Scientist: The target is a universal stress protein from Deltaproteobacteria bacterium HGW-Deltaproteobacteria-2.

Target sequence: MFAPKNILVPTDFSKYADAALKIAVDMAVTYDANIYLLHAVDNTISRKSLDYGIRYEEIKQIEENSISSSAERLKKQAAAIIKSDKVKVVFDTKLGDPSEIILKEQKAKKVDLIVIASHGKSGIVRYLMGSVATKVAKSAKCPVMVVKI

Starting nanobody, numbered sequentially along the chain: QVQLQESGGGLVQTGGSLRLSCKASGRTDGIVLVAWSRQAPGKQREFVASINLVDDFIYYSGSVKGRFTVSRDNAKETVYLQMNDLKPEDSAVYYCAALAYEEEDDDDELKNYWGRGTQVTVSS

The predicted pose of the binder on its target:
Amino acid sequence: MFAPKNILVPTDFSKYADAALKIAVDMAVTYDANIYLLHAVDNTISRKSLDYGIRYEEIKQIEENSISSSAERLKKQAAAIIKSDKVKVVFDTKLGDPSEIILKEQKAKKVDLIVIASHGKSGIVRYLMGSVATKVAKSAKCPVMVVKI
Amino acid sequence: QVQLQESGGGLVQTGGSLRLSCKASGRTDGIVLVAWSRQAPGKQREFVASINLVDDFIYYSGSVKGRFTVSRDNAKETVYLQMNDLKPEDSAVYYCAALAYEEEDDDDELKNYWGRGTQVTVSS
């Protein structure tokens, strides 16, 4: 019987990620599982800020502040979506490439199910799945549930 | 795919205030960062402020910190730059820029989009 106990839910705070979290919460209640709610701060965004005249030396401070801001936002997302106090949530933010961070966390937390949105903030409907979801589905060492809306 | 329109520039006395607007249209769902830069005649473009729309983090250059404030109205797809305690050195063309995902075959690619700019002139 498939009965996940450690469910990883990556989020970019989009409405697509909200839909994935709602389904993961239902599964966590059903299987008495933990939710690992993860945001990867994409350092590509901070690095492209050099195009606006931000100095290279300031990028590290920007990245550190983005991690702190993201940690706060994770708690707000969880509070808005998770209404059951039966669900145990572990929050994490990591700096790096989203697909690499997700795959690393899958191993580190012994995740037995990843619940991920089909698309991120871009919402490019021309593709069946966004690039992060595709890379995770191809490389994860556990079942991956891709949530479409 | 993204179009940006600045407004709110004009002539103002030293110590005065202006509020600039950057209205986004087109495919705005993919925007992850909005930035303000400025350029005075004969000078290099200078960073002013930015807002990361993924984590809500706002960053200000040292020259404007404490005087300028960035804010956002999601319903209007607009980012604002409130400029207080203006100085003659703040005179420039102010540009907004957006960093957004591209709808090309490589959806990992972030592209820069720039507005046409709005003139701010601070008289002594």

All structures and binding effects here are computed and would need checking by experiment.

What happens with L110W and N112D in the binder's CDR3? L110 rests against target T44 and I45, while N112 hydrogen-bonds to target D51 and Y52.

Colleague: Predicted binding is essentially unchanged, so the starting design remains the parent. The tryptophan also reaches target K48. The aspartate keeps the Y52 bond but puts negative charge beside D51, so a gain and a cost may cancel.

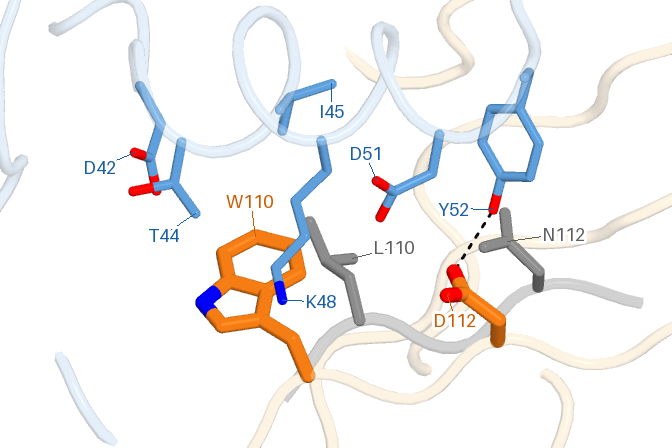
L110W and N112D near target T44, I45, K48, D51 and Y52, with old side chains gray, new ones orange and target residues blue. Each close-up shows one of several predicted models, with close polar atoms joined by dashes; the text goes by what most predictions agree on, which may be fewer bonds.

Scientist: And F57V with Y59H in CDR2? F57 lies against target I62 and N65; Y59 touches target I54, E58 and I62, hydrogen-bonding to E58.

Colleague: Computed binding goes up, and this becomes the parent. The valine contacts N65 and S66, the histidine keeps I62, and binder D55 and Y101 gain hydrogen bonds. Smaller side chains may fit this target helix better, though neither edit is isolated.

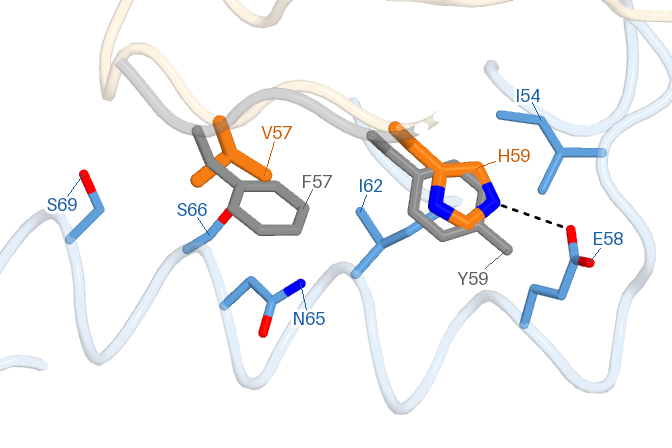
F57V and Y59H beside target E58, I62, N65 and S66.

Scientist: What about H59I, A97M and E104V? H59 touches target I62. In CDR3, A97 meets target Y52, and E104 forms a salt bridge with target R126.

Colleague: That scores far below the parent. No reliable binding arrangement emerges, so contacts cannot explain it. Methionine might crowd Y52, and valine cannot form the salt bridge.

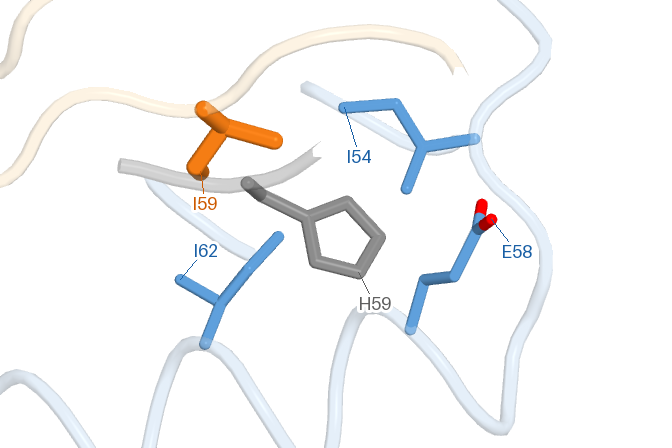
H59I with target I54, E58 and I62.

Scientist: Suppose we take V57I and D107G. V57 contacts target N65 and S66, and D107 in CDR3 hydrogen-bonds to target S131.

Colleague: Predicted binding is reduced. Isoleucine adds contact with target S69, but glycine makes no lasting contact, and neighboring binder D108 loses its salt bridge to target K135. Losing those polar anchors may outweigh the extra packing.

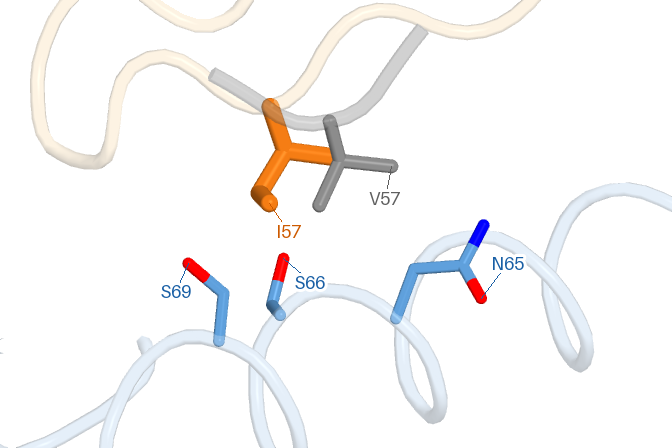
V57I beside target N65, S66 and S69.

Scientist: How do D55N, H59Y and D107E fare? D55 in CDR2 bonds to target S66 and, through the backbone, S69. H59 touches I62, and D107 holds S131.

Colleague: They are predicted to destabilize the complex. Asparagine keeps the S66 bond and tyrosine contacts more of the target, but glutamate leaves S131 and only grazes target Y127. Aspartate's shorter reach may matter at 107.

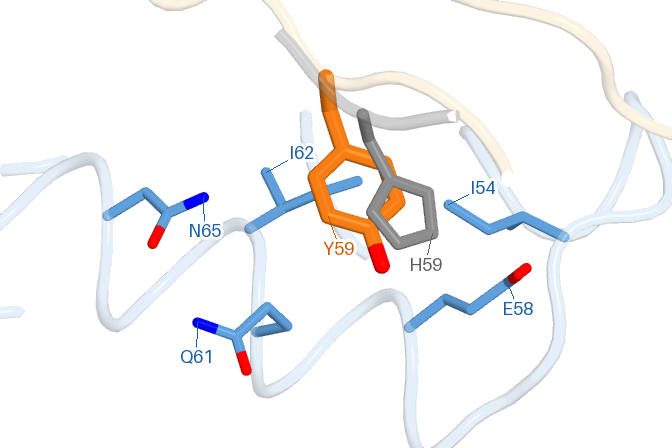
H59Y among target I54, E58, Q61 and I62.

Scientist: Consider V54D, H59A and A97G. V54 in CDR2 makes a backbone hydrogen bond to target R73, H59 touches I62, and A97 sits against Y52.

Colleague: Computed binding falls steeply. The aspartate forms salt bridges with target R73 and K121, yet binder D56 loses its own to R73. Alanine still touches I62, but glycine nearly abandons Y52. The new charge pairs apparently cannot offset the losses.

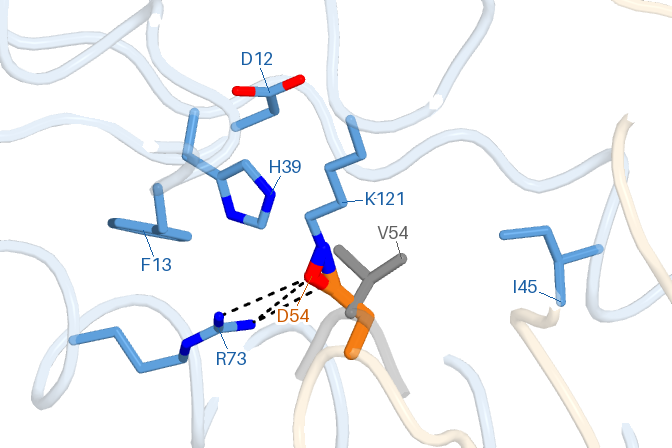
V54D near target F13, R73 and K121.

Scientist: And V32I, V54Q and E103T? V32 in CDR1 contacts target I45, V54 has its R73 bond, and E103 in CDR3 brushes target I124.

Colleague: This design scores well below the parent. Isoleucine keeps I45, glutamine adds target K121, and threonine has no persistent partner. Binder D55 again loses contacts with S66 and S69, so a polar residue at 54 may unsettle CDR2.

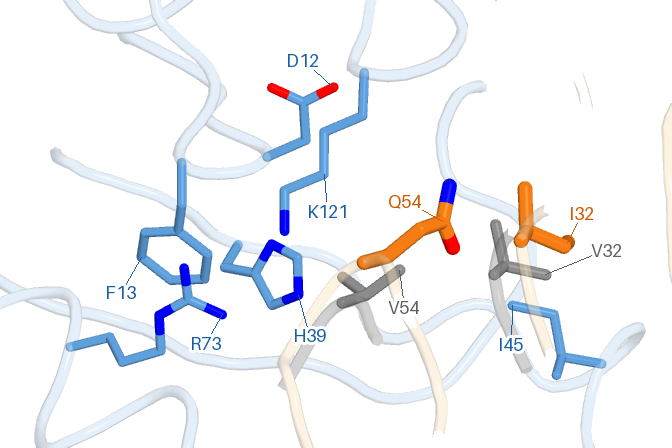
V32I and V54Q near target I45, R73 and K121.

Scientist: What of V57T, L99F and D107N? V57 meets N65 and S66, L99 in CDR3 lies against target I45 and K48, and D107 bonds to S131.

Colleague: Predicted binding drops sharply, and the binder cannot be placed with confidence. Phenylalanine could be too bulky there, but no contacts are available to single out a cause.

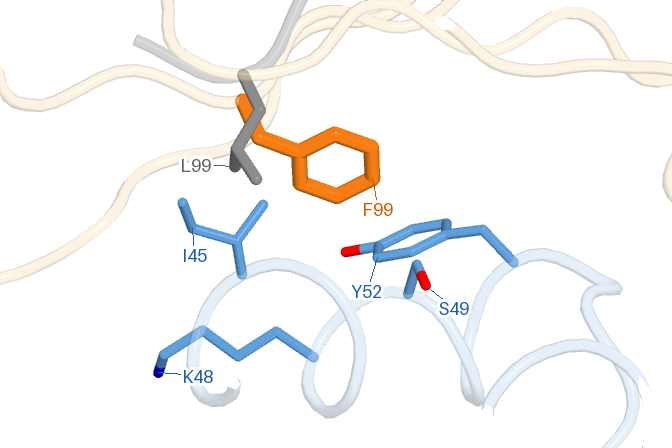
L99F with target I45, K48, S49 and Y52.

Scientist: Now S50Q, V54I and N112S. S50 in CDR2 grazes the target's I54, binder V54 bonds to R73, and N112 bonds to D51 and Y52.

Colleague: Predicted binding is improved, making this the new parent. Glutamine hydrogen-bonds to target S49 and packs against target I54. The binder's isoleucine keeps the R73 bond, while serine retains Y52 but gives up D51. Glutamine's longer reach is a plausible contributor.

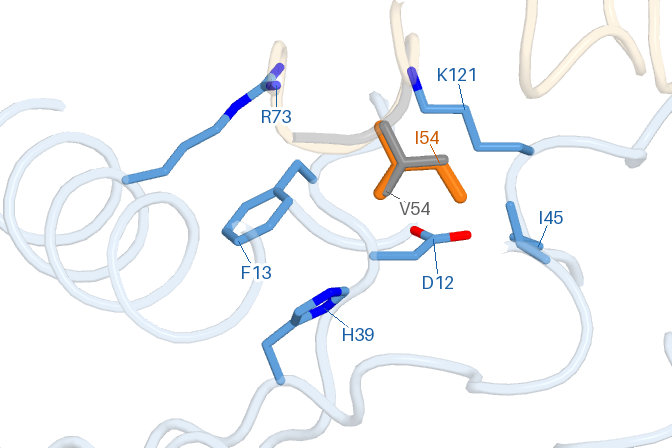
V54I near target F13, R73 and K121.

Scientist: What follows from L99V, E103D and L110R? L99 contacts I45 and K48, E103 has no steady partner, and L110 covers T44 and I45.

Colleague: They are predicted to destabilize the complex strongly. Arginine pairs with target D42 and bonds to T44, and aspartate bonds to the backbone of I124. However, positions 99 and 110 both lose I45, suggesting that polar contacts poorly replace this hydrophobic packing.

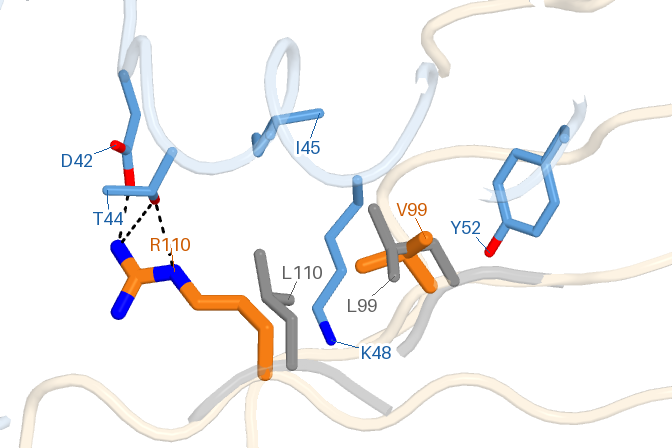
L99V and L110R around target D42, T44, I45 and K48.

Scientist: How about L33P, L53F and E103D? L33 in CDR1 touches I45 and Y52, L53 in CDR2 skims target K121, and E103 is unengaged.

Colleague: Computed binding goes far down. Phenylalanine makes a backbone bond to K121 and aspartate pairs with R126, but proline loses Y52. Binder Q50 and H59 also lose target I54. Proline's constrained backbone may distort this binding surface.

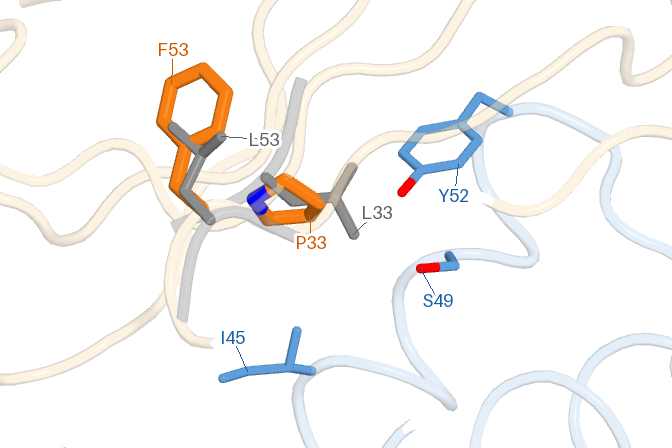
L33P beside target I45, S49 and Y52.

Scientist: Then R27A, D55E and D108N? R27 in CDR1 sits near the like charge of target R126. D55 bonds to S66 and S69, while D108 bonds to S131 and pairs with K135.

Colleague: This scores above the parent and replaces it. Glutamate keeps both bonds and extends to H39 and V41 on a target strand. Alanine removes a likely repulsion, and asparagine keeps S131 without the salt bridge. Longer reach and charge relief could both help.

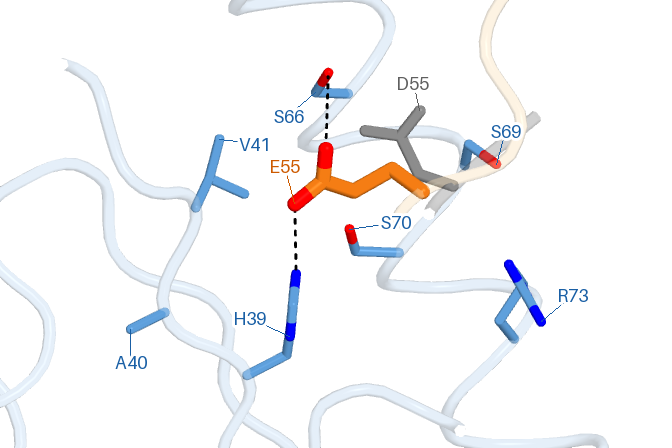
D55E among target H39, V41, S66 and S69.

Scientist: What do E55R and L99I do? E55 contacts H39, V41, S66 and S69, and L99 rests on I45 and K48.

Colleague: Predicted binding is greatly reduced. Arginine retains only packing against S66, and isoleucine trades I45 for Y52. Positive charge probably suits a site near target R73 poorly, though isoleucine's different branching may also cost something.

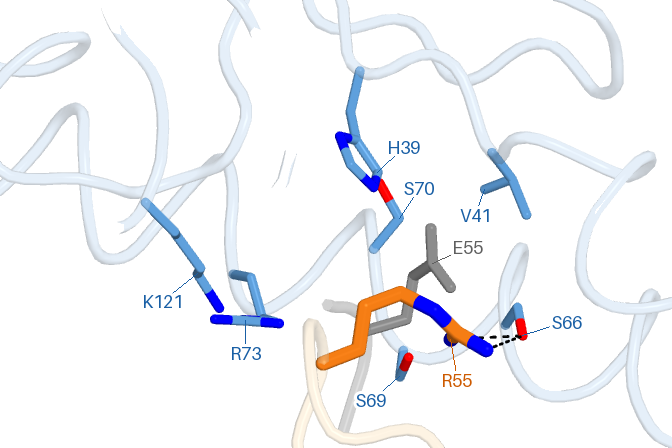
E55R near target H39, V41, S66 and R73.

Scientist: And E104D with L110M? E104 now only brushes R126, and L110 lies against T44 and I45.

Colleague: Computed binding is about the same, so the parent stays. Aspartate makes no steady contact, and methionine keeps both of leucine's. Another flexible hydrophobic side chain seems acceptable at 110.

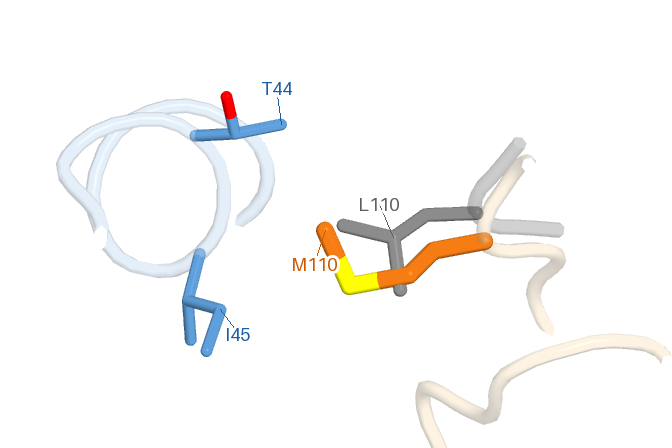
L110M against target T44 and I45.

Scientist: Consider N52D, Y101I and S112R. Binder N52 in CDR2 grazes I45 and S66, Y101 in CDR3 grazes D42, and S112 hydrogen-bonds to target Y52.

Colleague: The design scores far below the parent. Aspartate and isoleucine make only marginal contact. Arginine pairs with D51, but loses the Y52 bond and approaches positive K48. Binder L99 also loses I45, so the disturbance may spread across the interface.

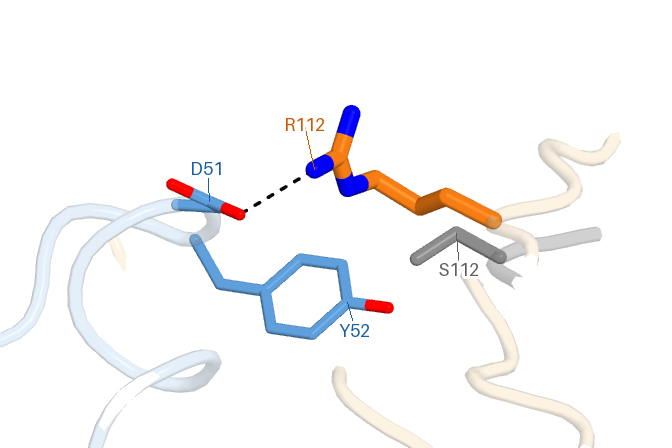
S112R beside target D51 and Y52.

Scientist: What about V57R, H59T and L110M? V57 meets N65 and S66. H59 now touches target I54, E58 and I62 and bonds to E58, while L110 covers T44 and I45.

Colleague: Computed binding drops heavily, and the binder shifts position. Arginine bonds to N65 and S69, but threonine keeps only I62, and binder E55 loses H39. Methionine holds its contacts and was tolerated earlier, which points toward the CDR2 edits.

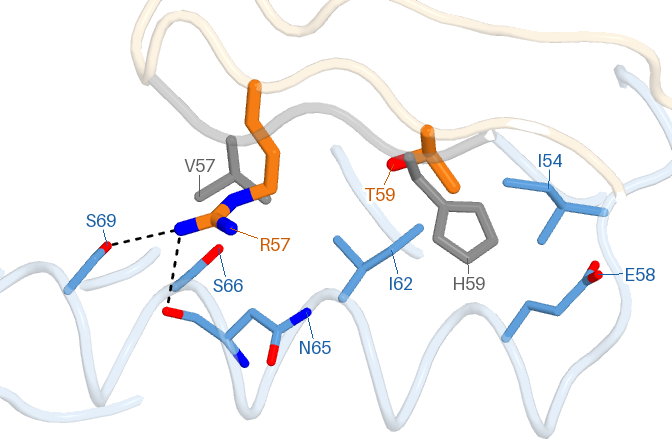
V57R and H59T along target E58, I62, N65 and S69.

Scientist: Which design is best overall?

Colleague: The one carrying R27A, S50Q, V54I, D55E, F57V, Y59H, D108N and N112S. It scores far above the start, with a confidently modelled interface.

Final sequence: QVQLQESGGGLVQTGGSLRLSCKASGATDGIVLVAWSRQAPGKQREFVAQINLIEDVIHYSGSVKGRFTVSRDNAKETVYLQMNDLKPEDSAVYYCAALAYEEEDDDNELKSYWGRGTQVTVSS

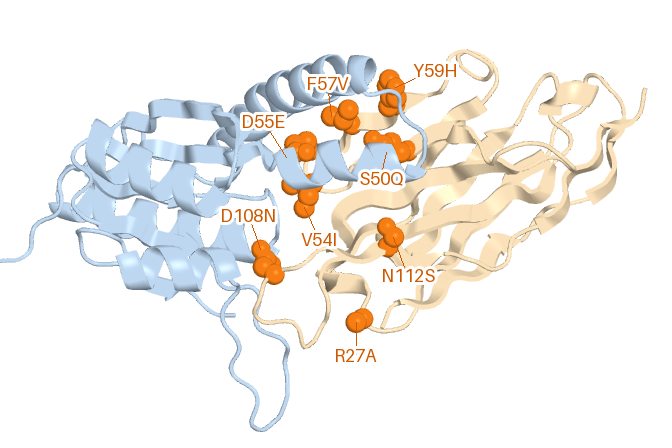
The final complex, with the target pale blue, the binder pale orange and changed side chains as orange spheres.

Scientist: So what does this target want from a binder?

Colleague: The predictions favor hydrophobic cover for target I45 and Y52. Binder V32, L99 and leucine or methionine at 110 cover I45. Binder L33, A35, F47, A97 and W114 surround Y52, with a small hydrogen-bonding residue at 112.

In CDR2, they favor glutamine at 50 reaching target S49, a branched hydrophobic residue at 54, glutamate at 55 reaching H39 and S66, compact valine at 57, and histidine at 59 facing E58 and I62. Near target S131, they favor keeping binder D107, with asparagine accepted at 108.

They disfavor arginine at 55, 57, 110 or 112, proline at 33, and replacing A97 or L99, although every edit came with others, so individual effects remain inferences. Across these designs, new salt bridges repeatedly fail to raise predicted binding when existing packing is lost.